Student: The target is an ABM domain-containing protein from a Deltaproteobacteria bacterium.

Target sequence: MSVKVAILAMVIGAVPAAPRSGGTTARIARVWNGQVSSARADEYERYLYDNGIKALRRTRGNLGAQMFRRAAGERAYFVVISYWPSEESIRAWAGENLTKTRMLPRDPEFLIDPETEVKHYVIAADER

Starting binder: SLEKHLARFASILLDFQNDLDWIMYKVRKSGGGMSEEELAEMLREAVDELIRQLEELEREVEEDERRRRGQ

Co-folded model of the target and the binder:
């Protein structure tokens, strides 16, 4: 098959829709941590839900997302766990540097001393 | 495949967008104390990394084409 024919076929054919989550088993958890002032915690929770959680769930390959919040004095601590079928699938969310923390557009307004890297975990057991 | 390469290209652009958001964080953290030279250096570093990733993708596309031609 010539390169010209292959290119034309790709241009004409629609890119297949990404598989929807729900039929594939999560194997990887991406665990993000962040902290904000307690005074802004409710505002950040809403922002992080609308722009982090919802965006994760719309991302090709994402199998789920959870947001956790804990208050400790002047700080509120957030954890977001996102679920994926493979570490490679995280590229659709994180870009080429898979473990680099993704900064959302307004995160600079809220985050205090954000971590530059995010850890990924193999899900060793899942009882829910 | 073209789908895989296009997905890789999209991932490279996400990486660059993320670099810009991190630069904004550093600007805000400085409280106006960052020099124009320092900002320019950070932007230059982000652009250099973008270019490096695009050049790597180009080499991969060329390598795949050579394999199809039987070389």
């Amino acid at each position: 098959m010539s390169v010209k024919v292959a290119i034309l076929a790709m241009v004409i054919g629609a890119v297949p829709a990404a598989p929807r989550s729900g039929g594939t088993t999560a194997r990887i958890a991406r665990v993000w941590n962040g902290q904000v002032s307690s005074a802004r915690a409710d505002e950040y929770e809403r922002y992080l839900y609308d722009n982090g959680i919802k965006a994760l769930r719309r991302t090709r390959g994402n199998l789920g997302a959870q947001m956790f919040r804990r208050a400790a004095g002047e700080r509120a601590y957030f954890v977001v766990i996102s679920y994926w079928p493979s570490e490679e699938s995280i590229r659709a969310w994180a870009g080429e540097n898979l473990t680099k923390t993704r900064m959302l557009p307004r995160d600079p307004e809220f985050l205090i001393d954000p971590e530059t890297e995010v850890k990924h975990y193999v899900i060793a057991a899942d009882e829910r | 495949s073209l789908e895989k390469h296009l997905a890789r290209f999209a991932s490279i652009l996400l990486d660059f967008q993320n670099d810009l958001d991190w630069i904004m964080y550093k600007v805000r953290k400085s409280g106006g104390g960052m020099s124009e030279e320092e900002l320019a250096e950070m932007l230059r570093e982000a652009v250099d990394e973008l270019i490096r990733q695009l050049e790597e993708l180009e080499r991969e596309v060329e390598e795949d084409e050579r394999r199809r031609r039987g070389q």

Tutor: All structures and binding effects here are computed, and none has been tested experimentally.

Student: What does Tyr25Ile, in the binder's first helix, do in the opening round?

Tutor: It is predicted to weaken binding. Tyr25 lies against the target's Met103, Pro108 and Pro114 and hydrogen-bonds to the Asp113 backbone. Isoleucine yields no reliable binding pose, perhaps because it is too short to span that patch.

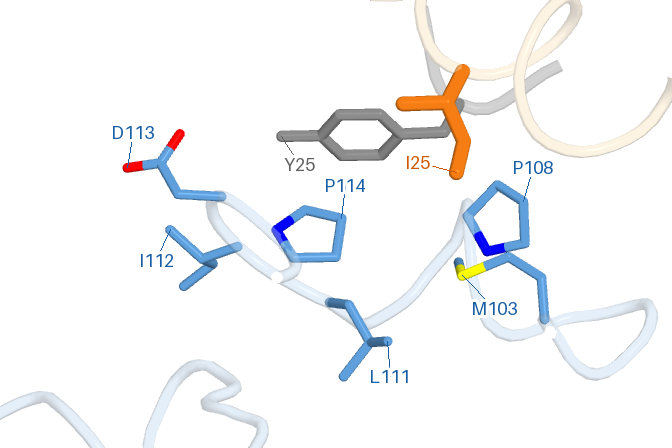
Tyr25Ile near the target's Met103, Pro108 and Pro114, with the old side chain gray, the new one orange and target residues blue. Throughout, dashed lines are the polar contacts of just the one model drawn; the description keeps to bonds found in a majority of the models.

Student: What about Leu14Phe, in the same helix?

Tutor: The calculation strongly disfavors it. Leu14 rests against the target's Ala92, whereas the variant cannot be placed with confidence. The ring may be too bulky there.

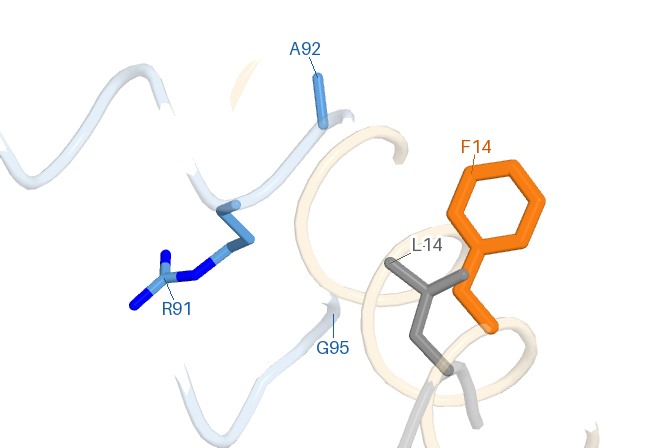
Leu14Phe beside the target's Arg91, Ala92 and Gly95.

Student: And Ala10Arg?

Tutor: It ranks higher and becomes the parent, the design on which further substitutions are made. Ala10 has no consistent target contact, while arginine reaches the backbone of the target's Ala92 with a hydrogen bond. That may explain the gain, although binder Met24 loses its packing against target Pro108.

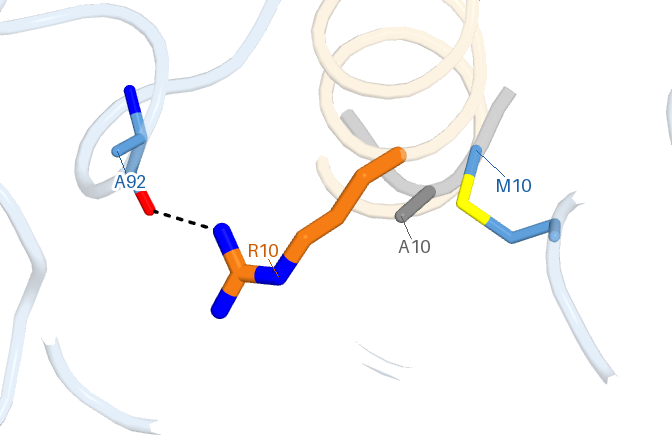
Ala10Arg with the target's Met10 and Ala92.

Student: How does Asp21Asn fare?

Tutor: It is predicted to strengthen binding and is carried forward. Both side chains touch the target's Met103, but asparagine adds a hydrogen bond to its backbone. An amide can donate such a bond, unlike a carboxylate, and is probably easier to bury beside methionine.

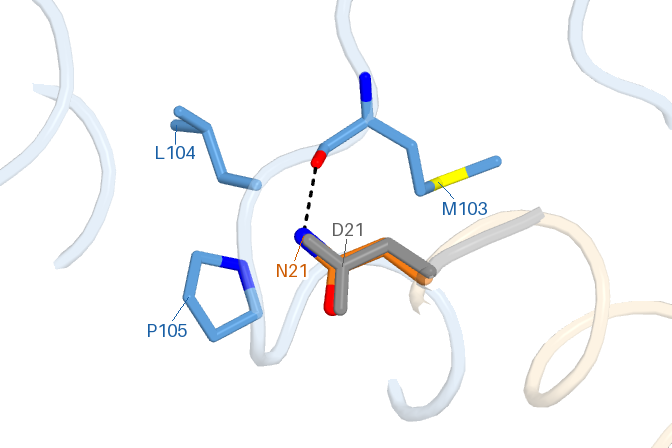
Asp21Asn alongside the target's Met103, Leu104 and Pro105.

Student: What comes of Met24Lys?

Tutor: The ranking hardly moves, so the parent stays. Met24 only grazes the target's Pro108, while lysine leans on it and hydrogen-bonds to the Pro105 backbone. These extra contacts bring no evident benefit.

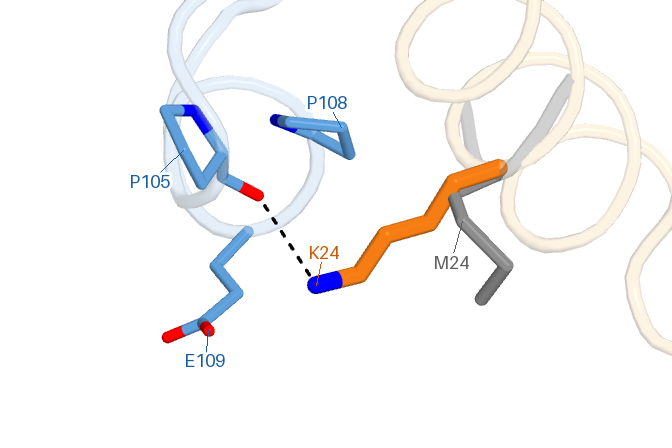
Lysine replacing Met24 near the target's Pro105, Pro108 and Glu109.

Student: The next round combines Ser11Gln and Asn21Trp.

Tutor: The pair ranks lower. Ser11 hydrogen-bonds to the backbone of the target's Gly95 and Glu96, and to the Glu96 side chain. Glutamine touches both residues and Arg91 but makes none of those bonds. Tryptophan spreads over target Met103, Leu104 and Pro105, giving up Asn21's backbone bond. Wider contact seems a poor trade for hydrogen bonds, though neither substitution can be blamed individually.

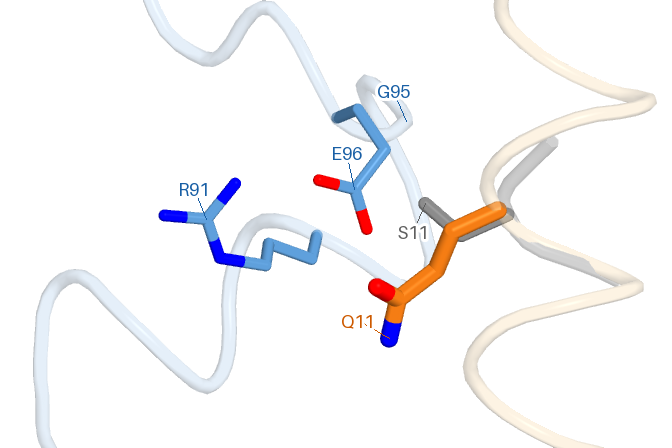
Ser11Gln with the target's Arg91, Gly95 and Glu96.

Student: What happens with Tyr25Lys?

Tutor: It is disfavored by the calculation. Lysine keeps tyrosine's contacts with the target's Met103, Pro108 and Pro114, and adds a hydrogen bond to the Leu111 backbone. Taken with isoleucine, this suggests that a broad, flat ring suits the proline-rich surface better than an aliphatic chain.

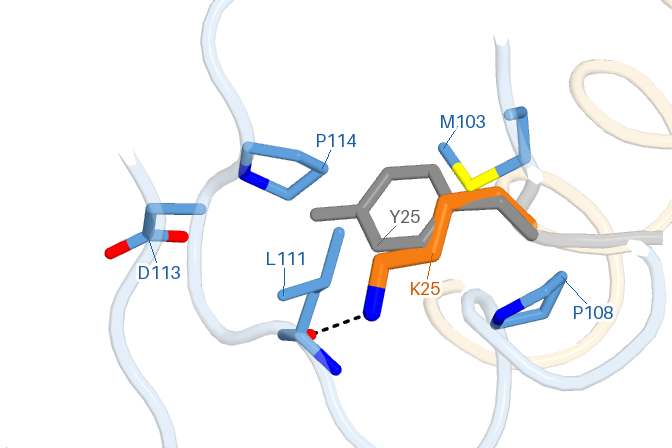
Tyr25Lys among the target's Met103, Pro108, Leu111 and Pro114.

Student: And Asp15Ser together with Gln17Glu?

Tutor: The calculation favors the pair, and both enter the parent. Serine keeps Asp15's contact and backbone hydrogen bond with the target's Glu96 but no longer touches Gly95. Position 17 goes from brushing target Arg102 to brushing Pro105, and binder Ser11 loses its packing against Glu96. Removing a negative charge beside Glu96 could relieve repulsion, but this round cannot separate the two effects.

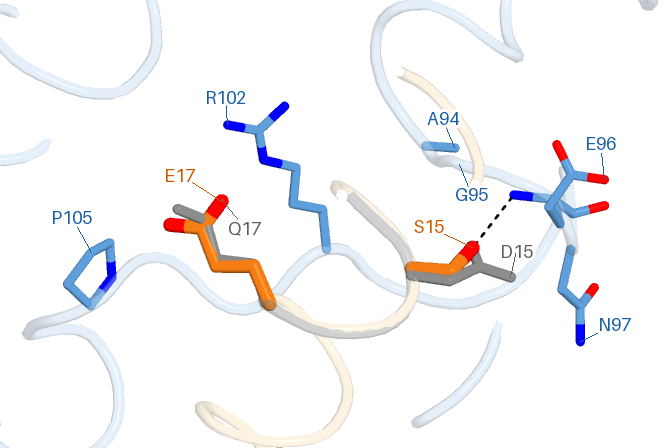
Asp15Ser and Gln17Glu near the target's Gly95, Glu96, Arg102 and Pro105.

Student: What about Glu3Asn, near the binder's N-terminus?

Tutor: Predicted binding is essentially unchanged, and Glu3 stays. Neither residue holds a steady contact with the target. Binder Arg10's bond to target Ala92, missing from the current parent, reappears, so it seems to be intermittent.

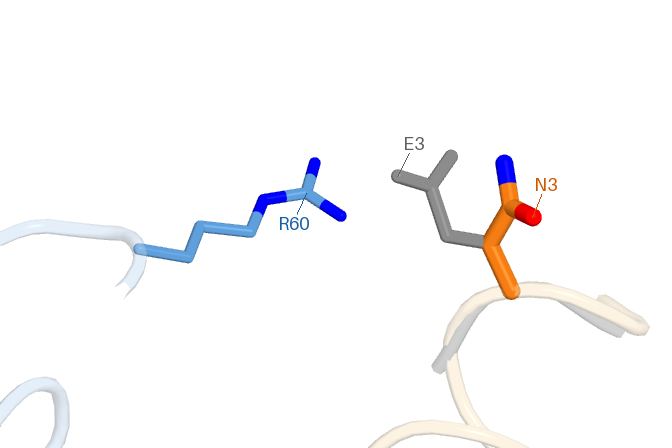
Glu3Asn and the target's Arg60.

Student: How does Trp22Asp do?

Tutor: It is predicted to weaken binding greatly. Trp22 touches the target's Lys100, Thr101, Met103, Pro114, Glu115 and Thr116, and hydrogen-bonds to the Thr101 backbone. Aspartate gives no dependable pose. The large indole probably anchors the helix across two stretches of target loop, which a small charged group cannot bridge.

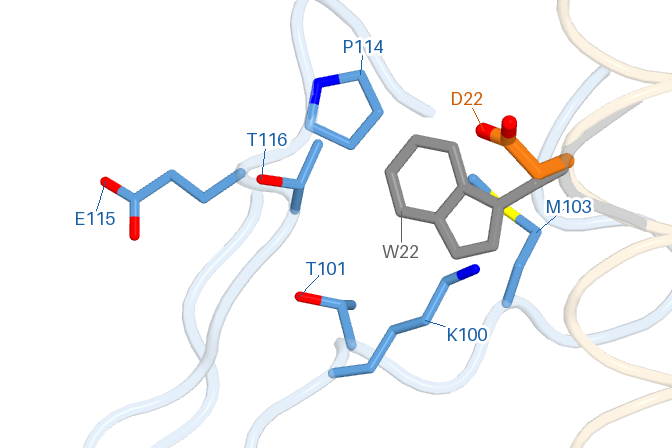
Trp22Asp laid onto the parent's pose, with the target's Thr101, Met103, Pro114 and Glu115.

Student: And Asn18Asp?

Tutor: It ranks far lower. Asn18 sits against the target's Arg102 and hydrogen-bonds to the backbone of Thr101 and Met103. Aspartate keeps the Arg102 and Met103 interactions and gains a salt bridge to target Lys100, while binder Arg10 regains its Ala92 bond. The Thr101 bond is lost, however. The shapes are nearly identical, so the amide's ability to donate a hydrogen bond probably matters.

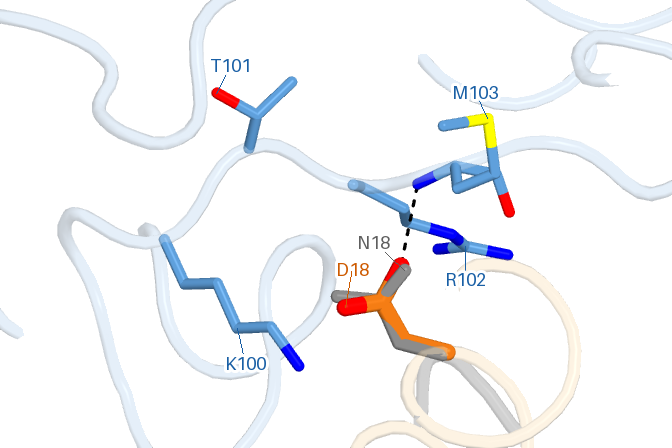
Asn18Asp with the target's Lys100, Thr101, Arg102 and Met103.

Student: What does Asn18Glu do?

Tutor: This too is strongly disfavored. Glutamate still touches the target's Arg102 but loses both backbone bonds. Nearby positive charges apparently cannot compensate.

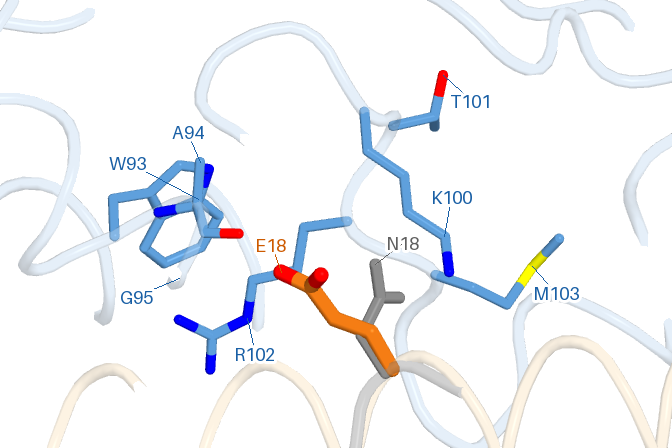
Asn18Glu beside the target's loop from Lys100 to Met103.

Student: And Asn18His?

Tutor: Binding is predicted to be much weaker. Histidine contacts the target's Ala94 and Arg102, hydrogen-bonding to the Ala94 backbone and to Arg102, but the Thr101 and Met103 bonds disappear. Since histidine can also donate, the site seems to need asparagine's geometry as well as its chemistry.

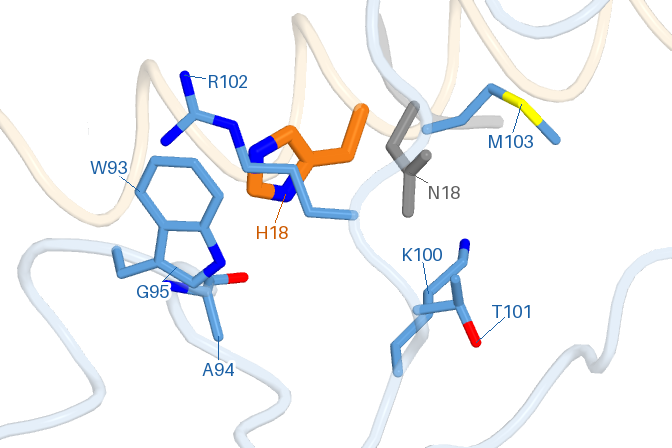
Asn18His among the target's Ala94, Thr101, Arg102 and Met103.

Student: What about Arg28Lys, further along the helix?

Tutor: The two rank about level, and arginine remains. Both lie against the target's Pro108 and Glu109, so either long, positive side chain appears adequate.

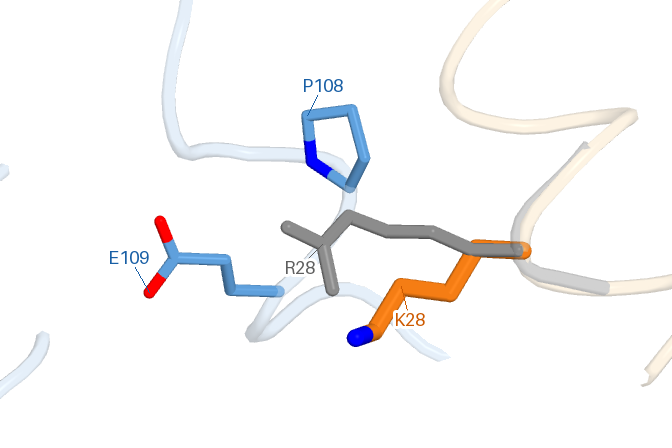
Arg28Lys next to the target's Pro108 and Glu109.

Student: How does Ile12Val fare when paired with Asn18His?

Tutor: The combination ranks far below the parent. Valine preserves isoleucine's contact with the target's Glu96. Histidine touches target Ala94 and Arg102, again without asparagine's backbone bonds. Asn18His alone causes a large drop, so it is the likely culprit, and valine's own effect is unresolved.

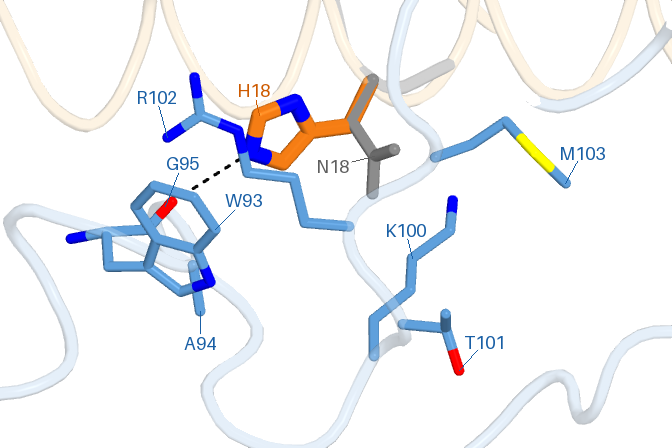
Asn18His in the double variant, near the target's Ala94, Thr101, Arg102 and Met103.

Student: And Glu3Tyr?

Tutor: The calculation shows no real preference, so the parent stands. Tyrosine, like glutamate, finds no lasting target contact. Binder Arg10's bond to target Ala92 returns once more without lifting the ranking.

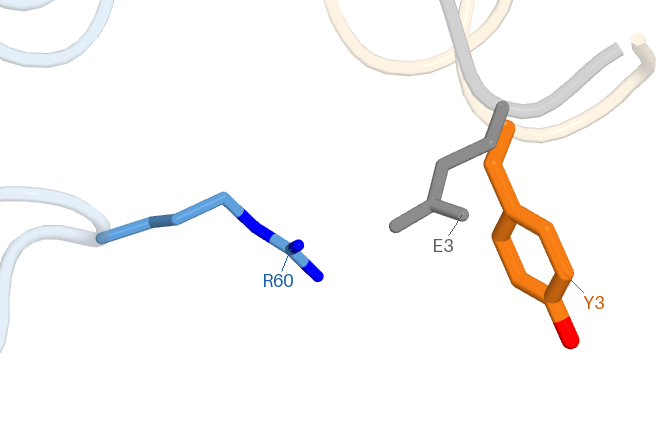
Glu3Tyr shown with the target's Arg60.

Student: Which design is best overall?

Tutor: The one carrying Ala10Arg, Asp15Ser, Gln17Glu and Asp21Asn. It ranks far above the start, and its interface is predicted with confidence.

Final binder: SLEKHLARFRSILLSFENDLNWIMYKVRKSGGGMSEEELAEMLREAVDELIRQLEELEREVEEDERRRRGQ

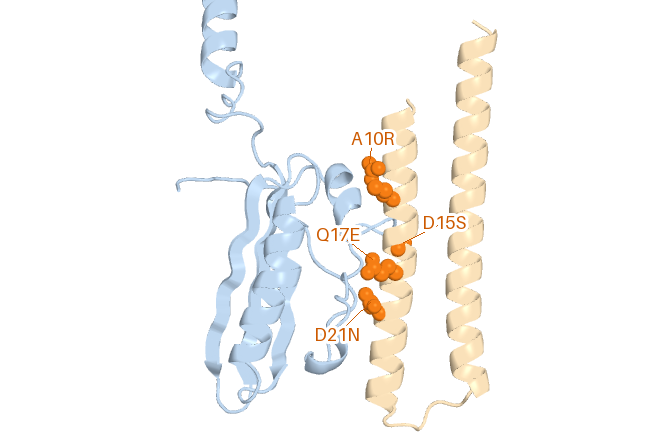
The final complex, with the target pale blue, the binder pale orange and the substituted side chains as orange spheres.

Student: What does this target want from a binder?

Tutor: The predictions favor a helix that offers small polar side chains to the target's loop backbone and aromatic rings to the surface around its Met103 and Pro114. Binder Asn18 bonds to target Thr101 and Met103, and Asn21 to Met103. Trp22 and Tyr25 supply the rings. Serines at binder positions 11 and 15 bond around target Glu96, though each is supported only by a paired change.

Salt bridges from binder Arg8, Asp19 and Lys29 to target Glu96, Lys100 and Asp113, respectively, complete the modeled interface, but are not probed. Arginine is favored over alanine at binder position 10, although its contact is unsteady. Position 28 accepts arginine or lysine, and positions 3 and 24 tolerate the changes tried.

The calculations argue against replacing Asn18, removing either aromatic ring, putting phenylalanine at 14 or returning to aspartate at 21. A new contact is not enough to justify a substitution, especially when it costs an existing backbone hydrogen bond.